Target, a DUF1048 domain-containing protein from Bacillota: MFKWYKKYREEKRDYKLYKKRIAALPEDYKTAMKAIETYLWNFAKGAGMFEILKNVLEMFENAAADNLELKAVIGDDLAEFADNLLNEYPEETWMDKQRTKLRDSIK

Starting antibody Fv, numbered sequentially along each chain: VH: QVQLQESGPGLVAPSQSLSITCTVSGFLLMGYPVNWVRQPPGKGLEWLGMIGIFGKLSYNSALKSRLSISKDNSKSQVFLKMNSLHTDDTARYYCARMNSRRMAYWGQGTTVTVSS VL: DIVLTQSPASLSASVGETVTITCRASGNINSYLAWYQQKQGKSPQLLVYYASRLADGVPSRFSGSGSGTQYSLKINSLQPDDFGSYYCQHSFSRPYTFGGGTKLEIK

Computed backbone of the complex, before any changes:
């Protein structure tokens, strides 16, 4: 059995399922999930960011299934929620550099 | 409306364990990291540890072997346990919600006295 | 672990004066520094974060500055409500640490 080929197929299958799960979210959750995905990938050092994004997806799926309002889950500021995620896993990010670029982009 | 409230035992004997509960309201615990901080009488603030959104733990290096932080998102509660208490562990214990890289919201604190 | 050294440890000043409290880090903390005020018998309150940004509701007579390893909190035109203790705290890397505190007393 080719271990590298099996791992490649598993990762491709994981990504397809991830995209399918996002598409099945309620619209407000789906919009937030896509925005978080775009924001977090700006800071990614590597593939570990995908594990963080899968955790967010699971949280959103469970919250939606429990009929929780999106704002109750993420709070009033999506950027603060996303920043808290990045700060929890600093080893997976270049967050300091990207935050500086973000702040400098608004003058 | 964001509130955190600590509840602890008040008086505890040396060598025993301390358990403090932080109950939050006005926000869902699942969305925010929570820190624990203590302050001995007449002294400064000491960071104890943090539990992240997905449960990742960080602890004060000197106290790590005695500390345990956990949470229950469904009960809106964060738990601090400290083993092998000394009289030096007498302090006011706080929980605080982390907003990005800052502790923006604090509980009122609960005093724990370690005395024989 | 990053050690924060605050100075002075205590300070006496009159209403209307301007005071400066310093915080030196044992290593670069990239401006991930917060200042807290604690009035006697009360919980700490956030004043400044990211070295220089005022928390909501904090009067503009408070200001933070610094970078790298050297940081300051300046209080212009002291008011009676400003007396108490002040702490710096870094969030650059875990473990987080506080400075030893500065007690600001009425002269």
């Amino acid at each position: 059995m080719f271990k590298w080929y099996k791992k490649y197929r598993e990762e491709k299958r994981d990504y397809k399922l991830y995209k399918k799960r996002i598409a099945a979210l309620p619209e407000d959750y789906k919009t937030a999930m896509k925005a978080i995905e775009t924001y977090l990938w700006n800071f990614a050092k590597g593939a570990g960011m995908f594990e963080i994004l899968k955790n967010v997806l699971e949280m959103f799926e469970n919250a939606a299934a429990d009929n929780l309002e999106l704002k109750a889950v993420i709070g009033d500021d999506l950027a603060e929620f996303a920043d808290n995620l990045l700060n929890e896993y600093p080893e997976e990010t270049w967050m300091d550099k990207q935050r500086t670029k973000l702040r400098d982009s608004i003058k | 409306q964001v509130q955190l409230q600590e509840s602890g035992p008040g008086l505890v004997a040396p060598s025993q364990s301390l358990s403090i509960t932080c109950t939050v309201s006005g926000f869902l615990l699942m969305g925010y990291p929570v820190n624990w901080v203590r302050q001995p009488p007449g002294k400064g603030l000491e960071w104890l540890g943090m539990i992240g959104i997905f449960g990742k733990l960080s602890y004060n290096s000197a106290l790590k072997s005695r500390l345990s932080i956990s949470k229950d998102n469904s009960k809106s509660q964060v738990f601090l346990k400290m083993n092998s208490l000394h009289t030096d562990d007498t302090a006011r214990y706080y929980c605080a919600r982390m907003n990005s890289r800052r502790m923006a919201y604090w509980g009122q604190g609960t005093t724990v006295t370690v005395s024989s | 672990d990053i050690v924060l050294t605050q100075s002075p440890a205590s300070l006496s000043a009159s209403v209307g004066e301007t005071v400066t409290i310093t915080c030196r880090a044992s290593g670069n903390i990239n401006s991930y520094l917060a200042w807290y005020q604690q009035k006697q018998g009360k919980s700490p309150q956030l004043l400044v974060y990211y070295a220089s940004r005022l928390a909501d509701g904090v009067p503009s007579r408070f200001s933070g500055s610094g970078s790298g390893t050297q940081y300051s909190l300046k209080i212009n035109s002291l008011q009676p409500d400003d007396f108490g203790s002040y702490y710096c705290q870094h969030s650059f890397s875990r473990p987080y640490t506080f400075g030893g505190g500065t007690k600001l007393e009425i002269k």

All structures and outcomes here came from computed predictions, not from measurements.

## Variant 1

Heavy L28S, K56T and N99Y came together. L28 had rested against target A72 and V73, K56 had contacted target E88 and Y89 and salt-bridged E91, and N99 had grazed target E80 and N84. Predictions suggested this variant might well bind less tightly than the starting design. No reliable pose emerged, though lost hydrophobic contact or charge pairing could have contributed.

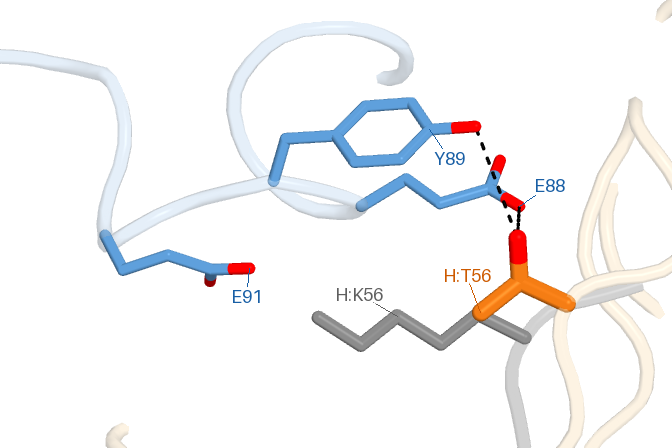
Heavy K56T beside target E88, Y89 and E91, with the old side chain gray, the new one orange and target residues blue. In every panel, a dashed line is a polar contact in that particular model; some don't hold up in repeat predictions, and the text doesn't count them.

## Variant 2

Heavy N99H was paired with light R53L. The asparagine had only brushed target E80 and N84, and the arginine had no steady contact. Against the current lead, still the starting design, the pair lowered predicted affinity. The complex could not be placed confidently, and the sparse original contacts offered no explanation.

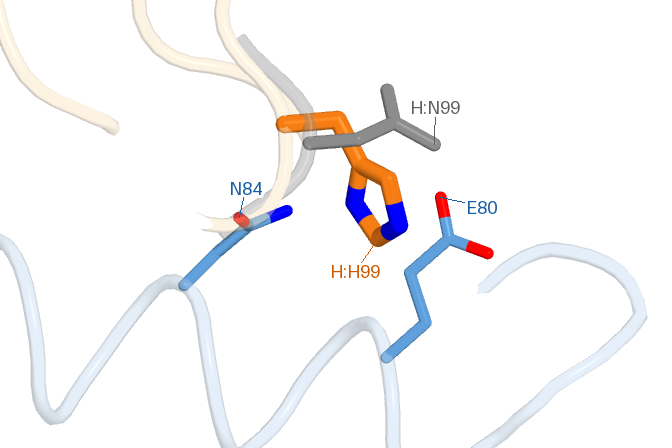
Heavy N99H near target E80 and N84.

## Variant 3

Heavy L28M and G31L replaced a leucine lying against target A72 and V73 and a glycine skimming target V73, F81 and N84. The target was predicted to find this antibody a looser partner. Its pose was uncertain, but leucine may have been too bulky for the glycine's place.

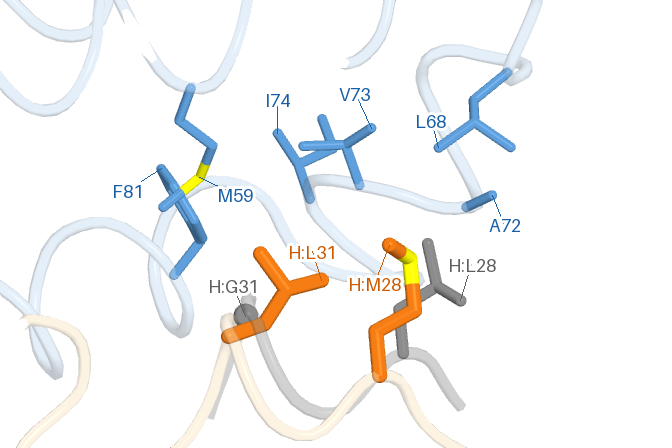
Heavy G31L and L28M with target M59, A72, V73 and F81.

## Variant 4

Heavy R102Y replaced the CDR-H3 arginine that formed a salt bridge with target E80. As modelled, the variant probably bound less strongly. There was no dependable pose, but this lone replacement suggested that the positive charge opposite E80 mattered.

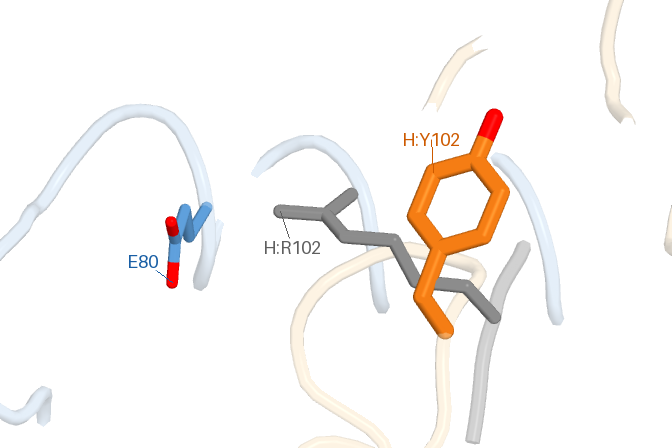
Heavy R102Y beside target E80.

## Variant 5

Heavy M30F, G31A and P33Q altered CDR-H1. M30 had lain against target M59 and V73, G31 had grazed target V73, F81 and N84, and P33 had rested on target N84. The trio was expected to improve binding and became the current lead.

Heavy F30 kept the methionine's partners and added target L68, while heavy A31 and Q33 made only glancing contacts. Heavy I53 traded packing on target F81 for E88, heavy F54 reached target Y89, and light N30 gained a backbone hydrogen bond to target R103. Heavy F54 and K56 lost their backbone bonds to target E88. The new ring plausibly filled the hydrophobic patch better, although no replacement was isolated.

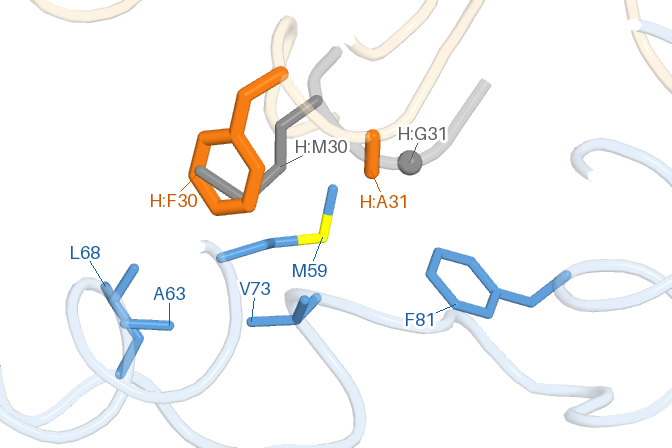
Heavy M30F and G31A with target M59, L68, V73 and F81.

## Variant 6

Heavy Y32A and F54W changed two aromatics. Y32 had barely reached target N84, whereas F54 had nestled among target N55, V56, M59, L85 and Y89. Carrying both, the antibody formed a predicted interaction far weaker than the current lead's. No convincing pose was found. Tryptophan may have overfilled the site, or the tyrosine may have supported its own loop.

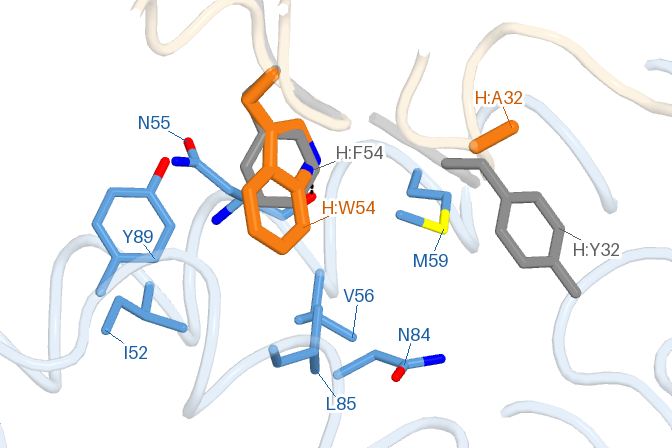
Heavy F54W and Y32A with target N55, V56, M59, N84, L85 and Y89.

## Variant 7

Heavy L57T and N99Y replaced a leucine without steady target contact and an asparagine that by now hydrogen-bonded to target E80. By prediction, the variant might well bind more tightly than the current lead, and both replacements were kept.

Heavy Y99 lay against target E80 and N84 and hydrogen-bonded to the F81 backbone, while heavy T57 stayed clear. Heavy S100 gained a hydrogen bond to target E80, although heavy I53 lost packing against target N84 and L85, as did light Y32 against target R99. Tyrosine's combination of ring and hydroxyl seemed the likelier contributor, but it was never tested alone and had not rescued variant 1.

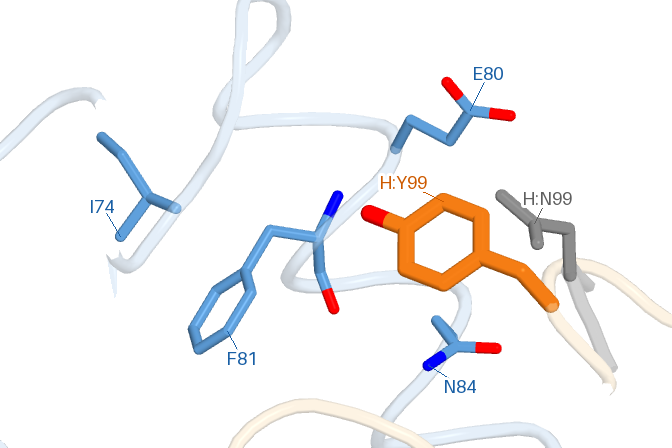
Heavy N99Y with target I74, E80, F81 and N84.

## Variant 8

Heavy K56Y and Y99H were combined with light R94H. Heavy K56 had touched target Y89 and paired with E91, and both it and light R94 had bonded to the target E88 backbone. Heavy Y99 had engaged target E80, F81 and N84. Relative to the current lead, computed affinity fell sharply. With no trustworthy pose, the loss of lysine's charge and tyrosine's reach remained only a possible cause.

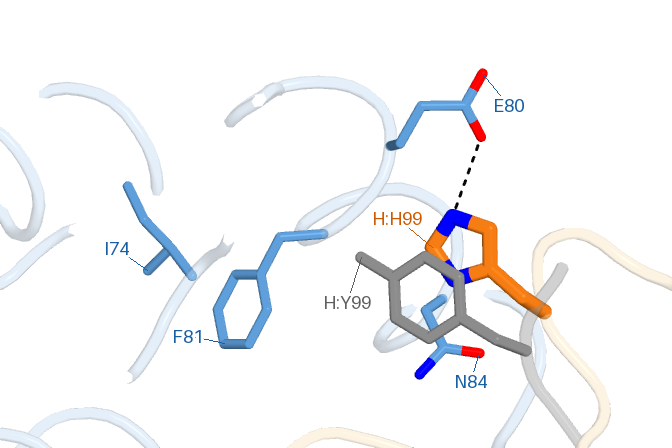
Heavy Y99H with target E80, F81 and N84.

## Variant 9

Heavy F30R, S100G and R101K came next. F30 had covered target M59, L68 and V73, S100 had hydrogen-bonded to target E80 and N84, and R101 to target N87. The antibody was modelled as a much looser partner. Its placement was unresolved, but a charge would likely suit the hydrophobic patch poorly, and glycine lacked serine's hydroxyl.

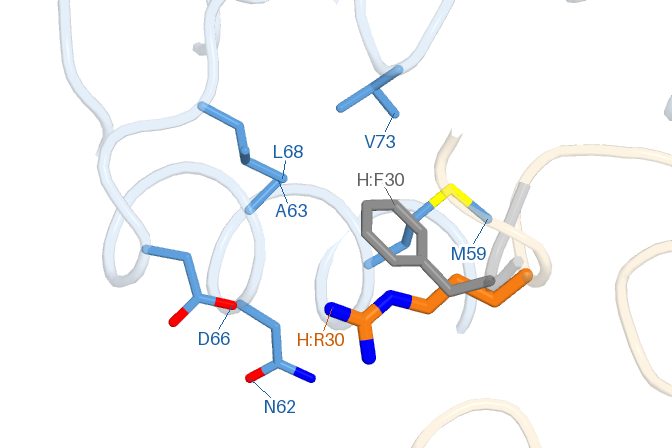
Heavy F30R among target M59, L68 and V73.

## Variant 10

Heavy L28I replaced the leucine then touching target L68, A72 and V73. This variant probably bound less strongly, according to the prediction. Isoleucine retained L68 and A72 but lost V73, suggesting that branching nearer the backbone fitted this surface less well despite equal size.

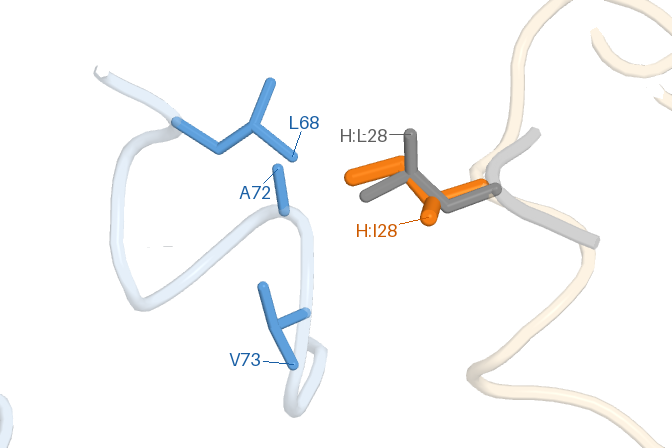
Heavy L28I beside target L68, A72 and V73.

## Variant 11

Heavy G52D and S100Y enlarged two small residues. G52 had skimmed target E88, and S100 had hydrogen-bonded to target E80 and, through its backbone, N84. The pair was expected to weaken binding greatly. No reliable pose resulted. Aspartate may have repelled E88, and tyrosine may have crowded the helix around E80.

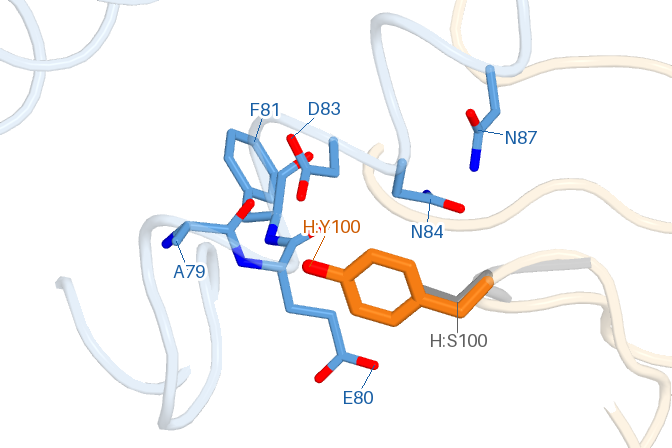
Heavy S100Y, laid onto the earlier design's pose, with target E80, D83, N84 and N87.

## Variant 12

Heavy F30W and F54Y altered two phenylalanines flanking target M59. The first had also touched target L68 and V73, the second target N55, V56, L85 and Y89. With these replacements, the computed interaction was far weaker than the current lead's. The pose was uncertain, but as in variant 6, added bulk or polarity may have disturbed a close, largely nonpolar fit.

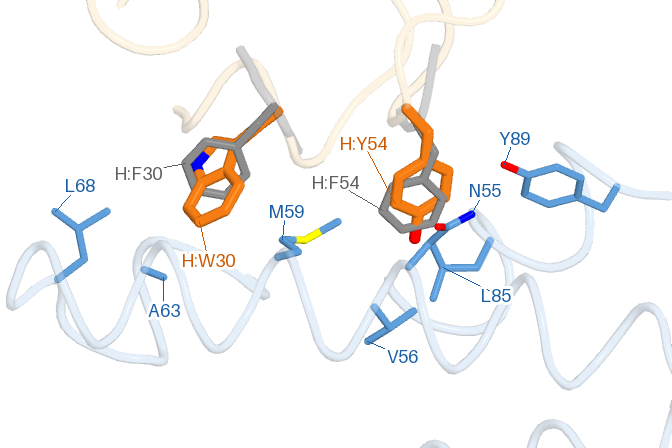
Heavy F54Y and F30W with target V56, M59, L68, L85 and Y89.

## Variant 13

Heavy I53V shortened a CDR-H2 residue that had leaned on target E88 and bonded to it through its own backbone. Taken alone, the replacement might well tighten binding, the prediction indicated, and it was carried forward. Valine kept both interactions and added target L85. The smaller side chain perhaps let the loop settle more snugly against the helix.

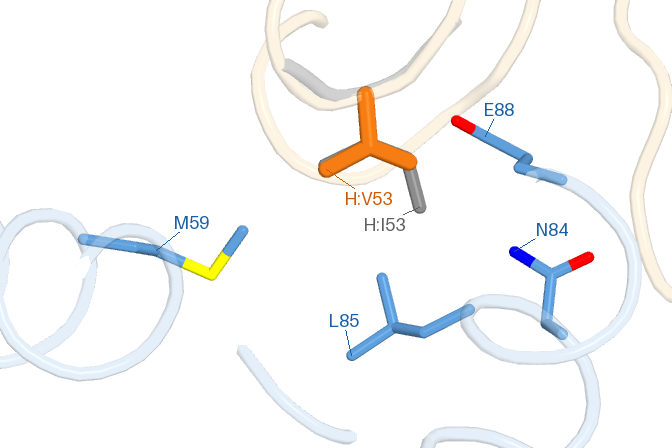
Heavy I53V with target M59, N84, L85 and E88.

## Variant 14

Heavy R102H and light F92R replaced the arginine paired with target E80 and a phenylalanine lacking steady contact. With the current lead as baseline, they lowered predicted affinity substantially.

Light R92 formed a salt bridge with target D96, but heavy H102 made no lasting contact. Heavy K56 and R101 lost hydrogen bonds to target E88 and N87, respectively, and heavy S100 lost packing against target E80. The new bridge apparently could not offset these losses, consistent with variant 4.

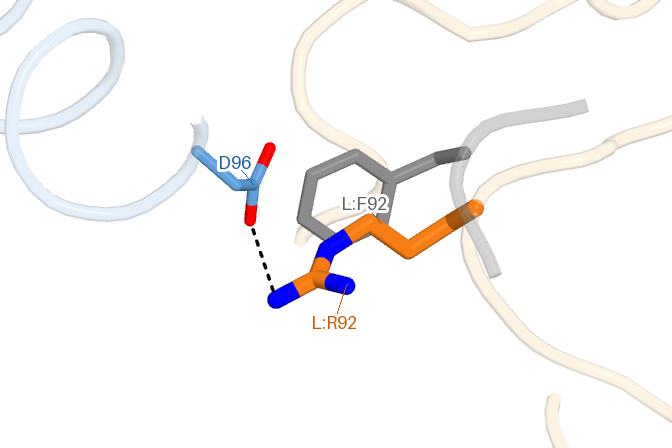
Light F92R beside target D96.

## Variant 15

Light F92Y and R94N changed CDR-L3. F92 had no stable contact, while R94 had rested on target E88 and bonded to its backbone. The target was predicted to find this variant a tighter partner, so it became the current lead. Neither new residue held a steady contact, and light Y32 lost a hydrogen bond to target R99. The contacts did not explain the gain.

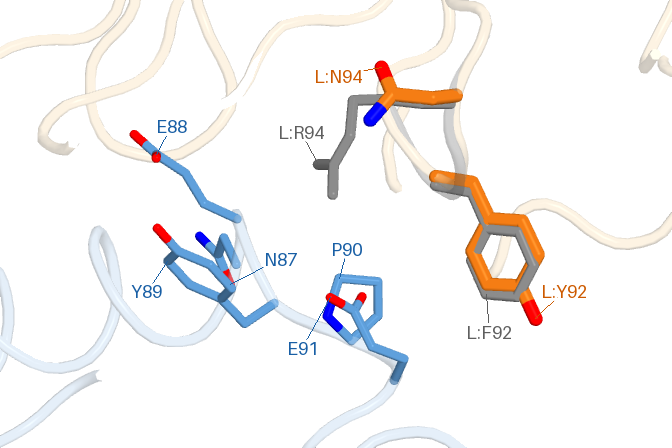
Light R94N and F92Y near target N87, E88 and P90.

## Variant 16

Heavy F30I accompanied light N30H. The phenylalanine had covered target M59, L68 and V73, and the asparagine had brushed target T100 and R103. In the model, the variant probably bound less strongly. Heavy I30 only grazed M59, whereas light H30 and Y50 gained packing and hydrogen bonds with target T100 and R103, respectively. Uncovering the hydrophobic patch seemed to outweigh those gains.

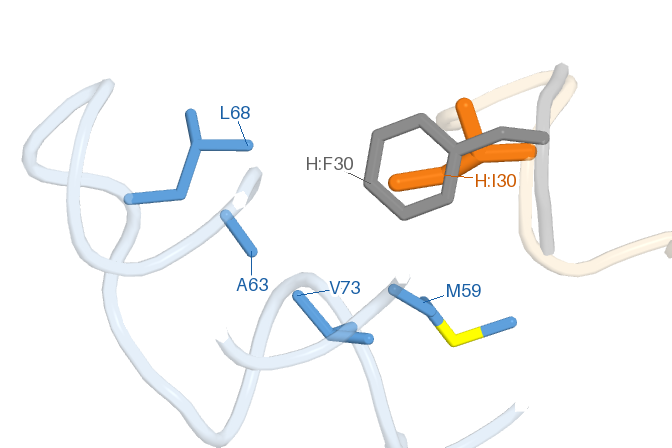
Heavy F30I with target M59, A63, L68 and V73.

## Variant 17

Heavy V53I, Y99N and R101Y were combined. V53 had touched target L85 and E88, Y99 had engaged target E80, F81 and N84, and R101 had bonded to target N87 and salt-bridged D96. The set was expected to weaken binding greatly.

Isoleucine lost L85, asparagine barely reached E80 and N84, and the new tyrosine kept only packing against N87. Heavy S100 also lost its hydrogen bond to target E80. Undoing variant 13 probably contributed, alongside the thinner polar network of CDR-H3.

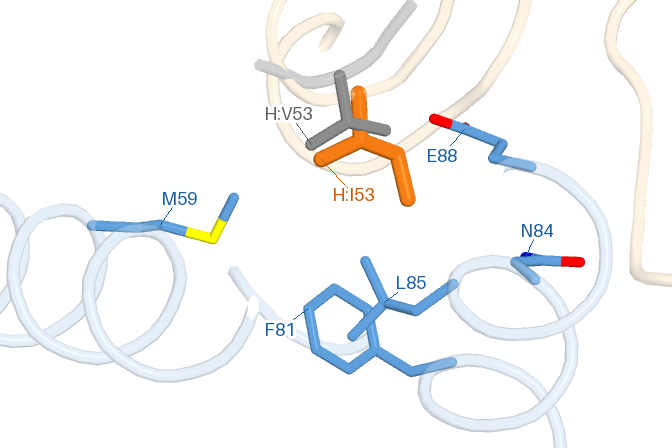
Heavy V53I with target F81, N84, L85 and E88.

## Variant 18

Heavy V53W, F54I and Y99T came together. The valine had met target L85 and E88, the phenylalanine target N55, V56, M59, L85 and Y89, and the tyrosine target E80, F81 and N84. Carrying all three, the antibody formed a much weaker predicted interaction than the current lead. No credible pose emerged. Crowding at heavy 53 and the removal of the rings at heavy 54 and 99 were plausible but inseparable causes.

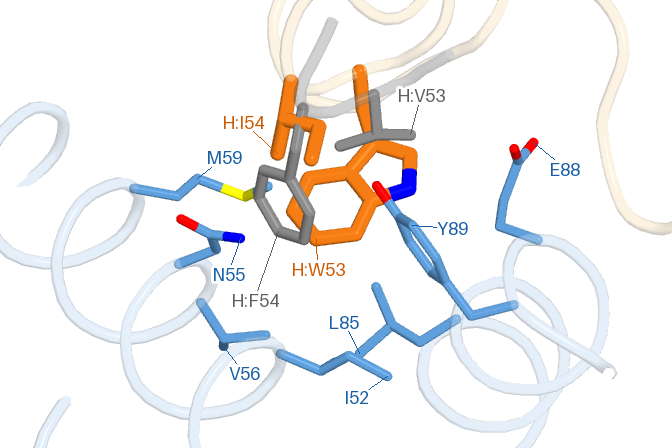
Heavy V53W and F54I with target V56, M59, L85, E88 and Y89.

## Final design

Variant 15 was the best overall, with a confidently modelled interface and far better predicted binding than the start. It carried heavy M30F, G31A, P33Q, I53V, L57T and N99Y, plus light F92Y and R94N.

Final sequence: VH: QVQLQESGPGLVAPSQSLSITCTVSGFLLFAYQVNWVRQPPGKGLEWLGMIGVFGKTSYNSALKSRLSISKDNSKSQVFLKMNSLHTDDTARYYCARMYSRRMAYWGQGTTVTVSS VL: DIVLTQSPASLSASVGETVTITCRASGNINSYLAWYQQKQGKSPQLLVYYASRLADGVPSRFSGSGSGTQYSLKINSLQPDDFGSYYCQHSYSNPYTFGGGTKLEIK

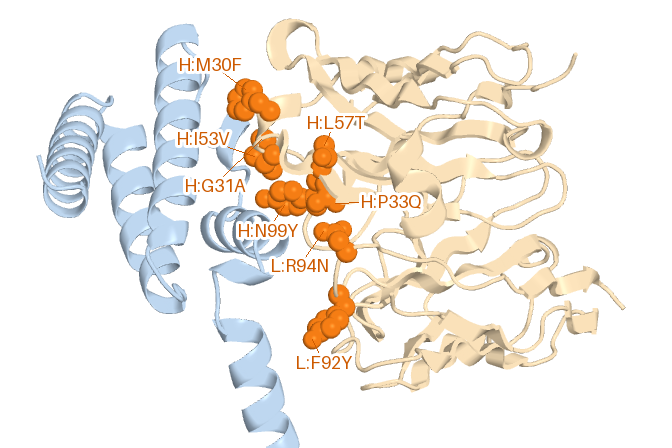
The final complex, with the target pale blue, the antibody pale orange and side chains differing from the start as orange spheres.

## What the predictions favored

The predictions favored closely fitted hydrophobic residues on the heavy chain: L28 and F30 over the target patch of M59, L68, A72 and V73, a compact V53 against target L85 and E88, and F54 among target N55, V56, M59, L85 and Y89.

The target's acidic and polar surface suited hydrogen bonds and positive charges. Heavy Y99 and S100 engaged target E80 and N84, while heavy K56, R101 and R102 paired with target E91, D96 and E80, respectively. The light chain contributed mainly Y32, against target D96.

Single replacements argued against isoleucine at heavy 28 or 53 and tyrosine at heavy 102. Combined replacements argued, less directly, against exchanging either heavy F30 or F54, adding bulk at heavy 31 beyond alanine or at heavy 100, placing an acid near target E88, and sacrificing heavy-chain contacts for new light-chain ones.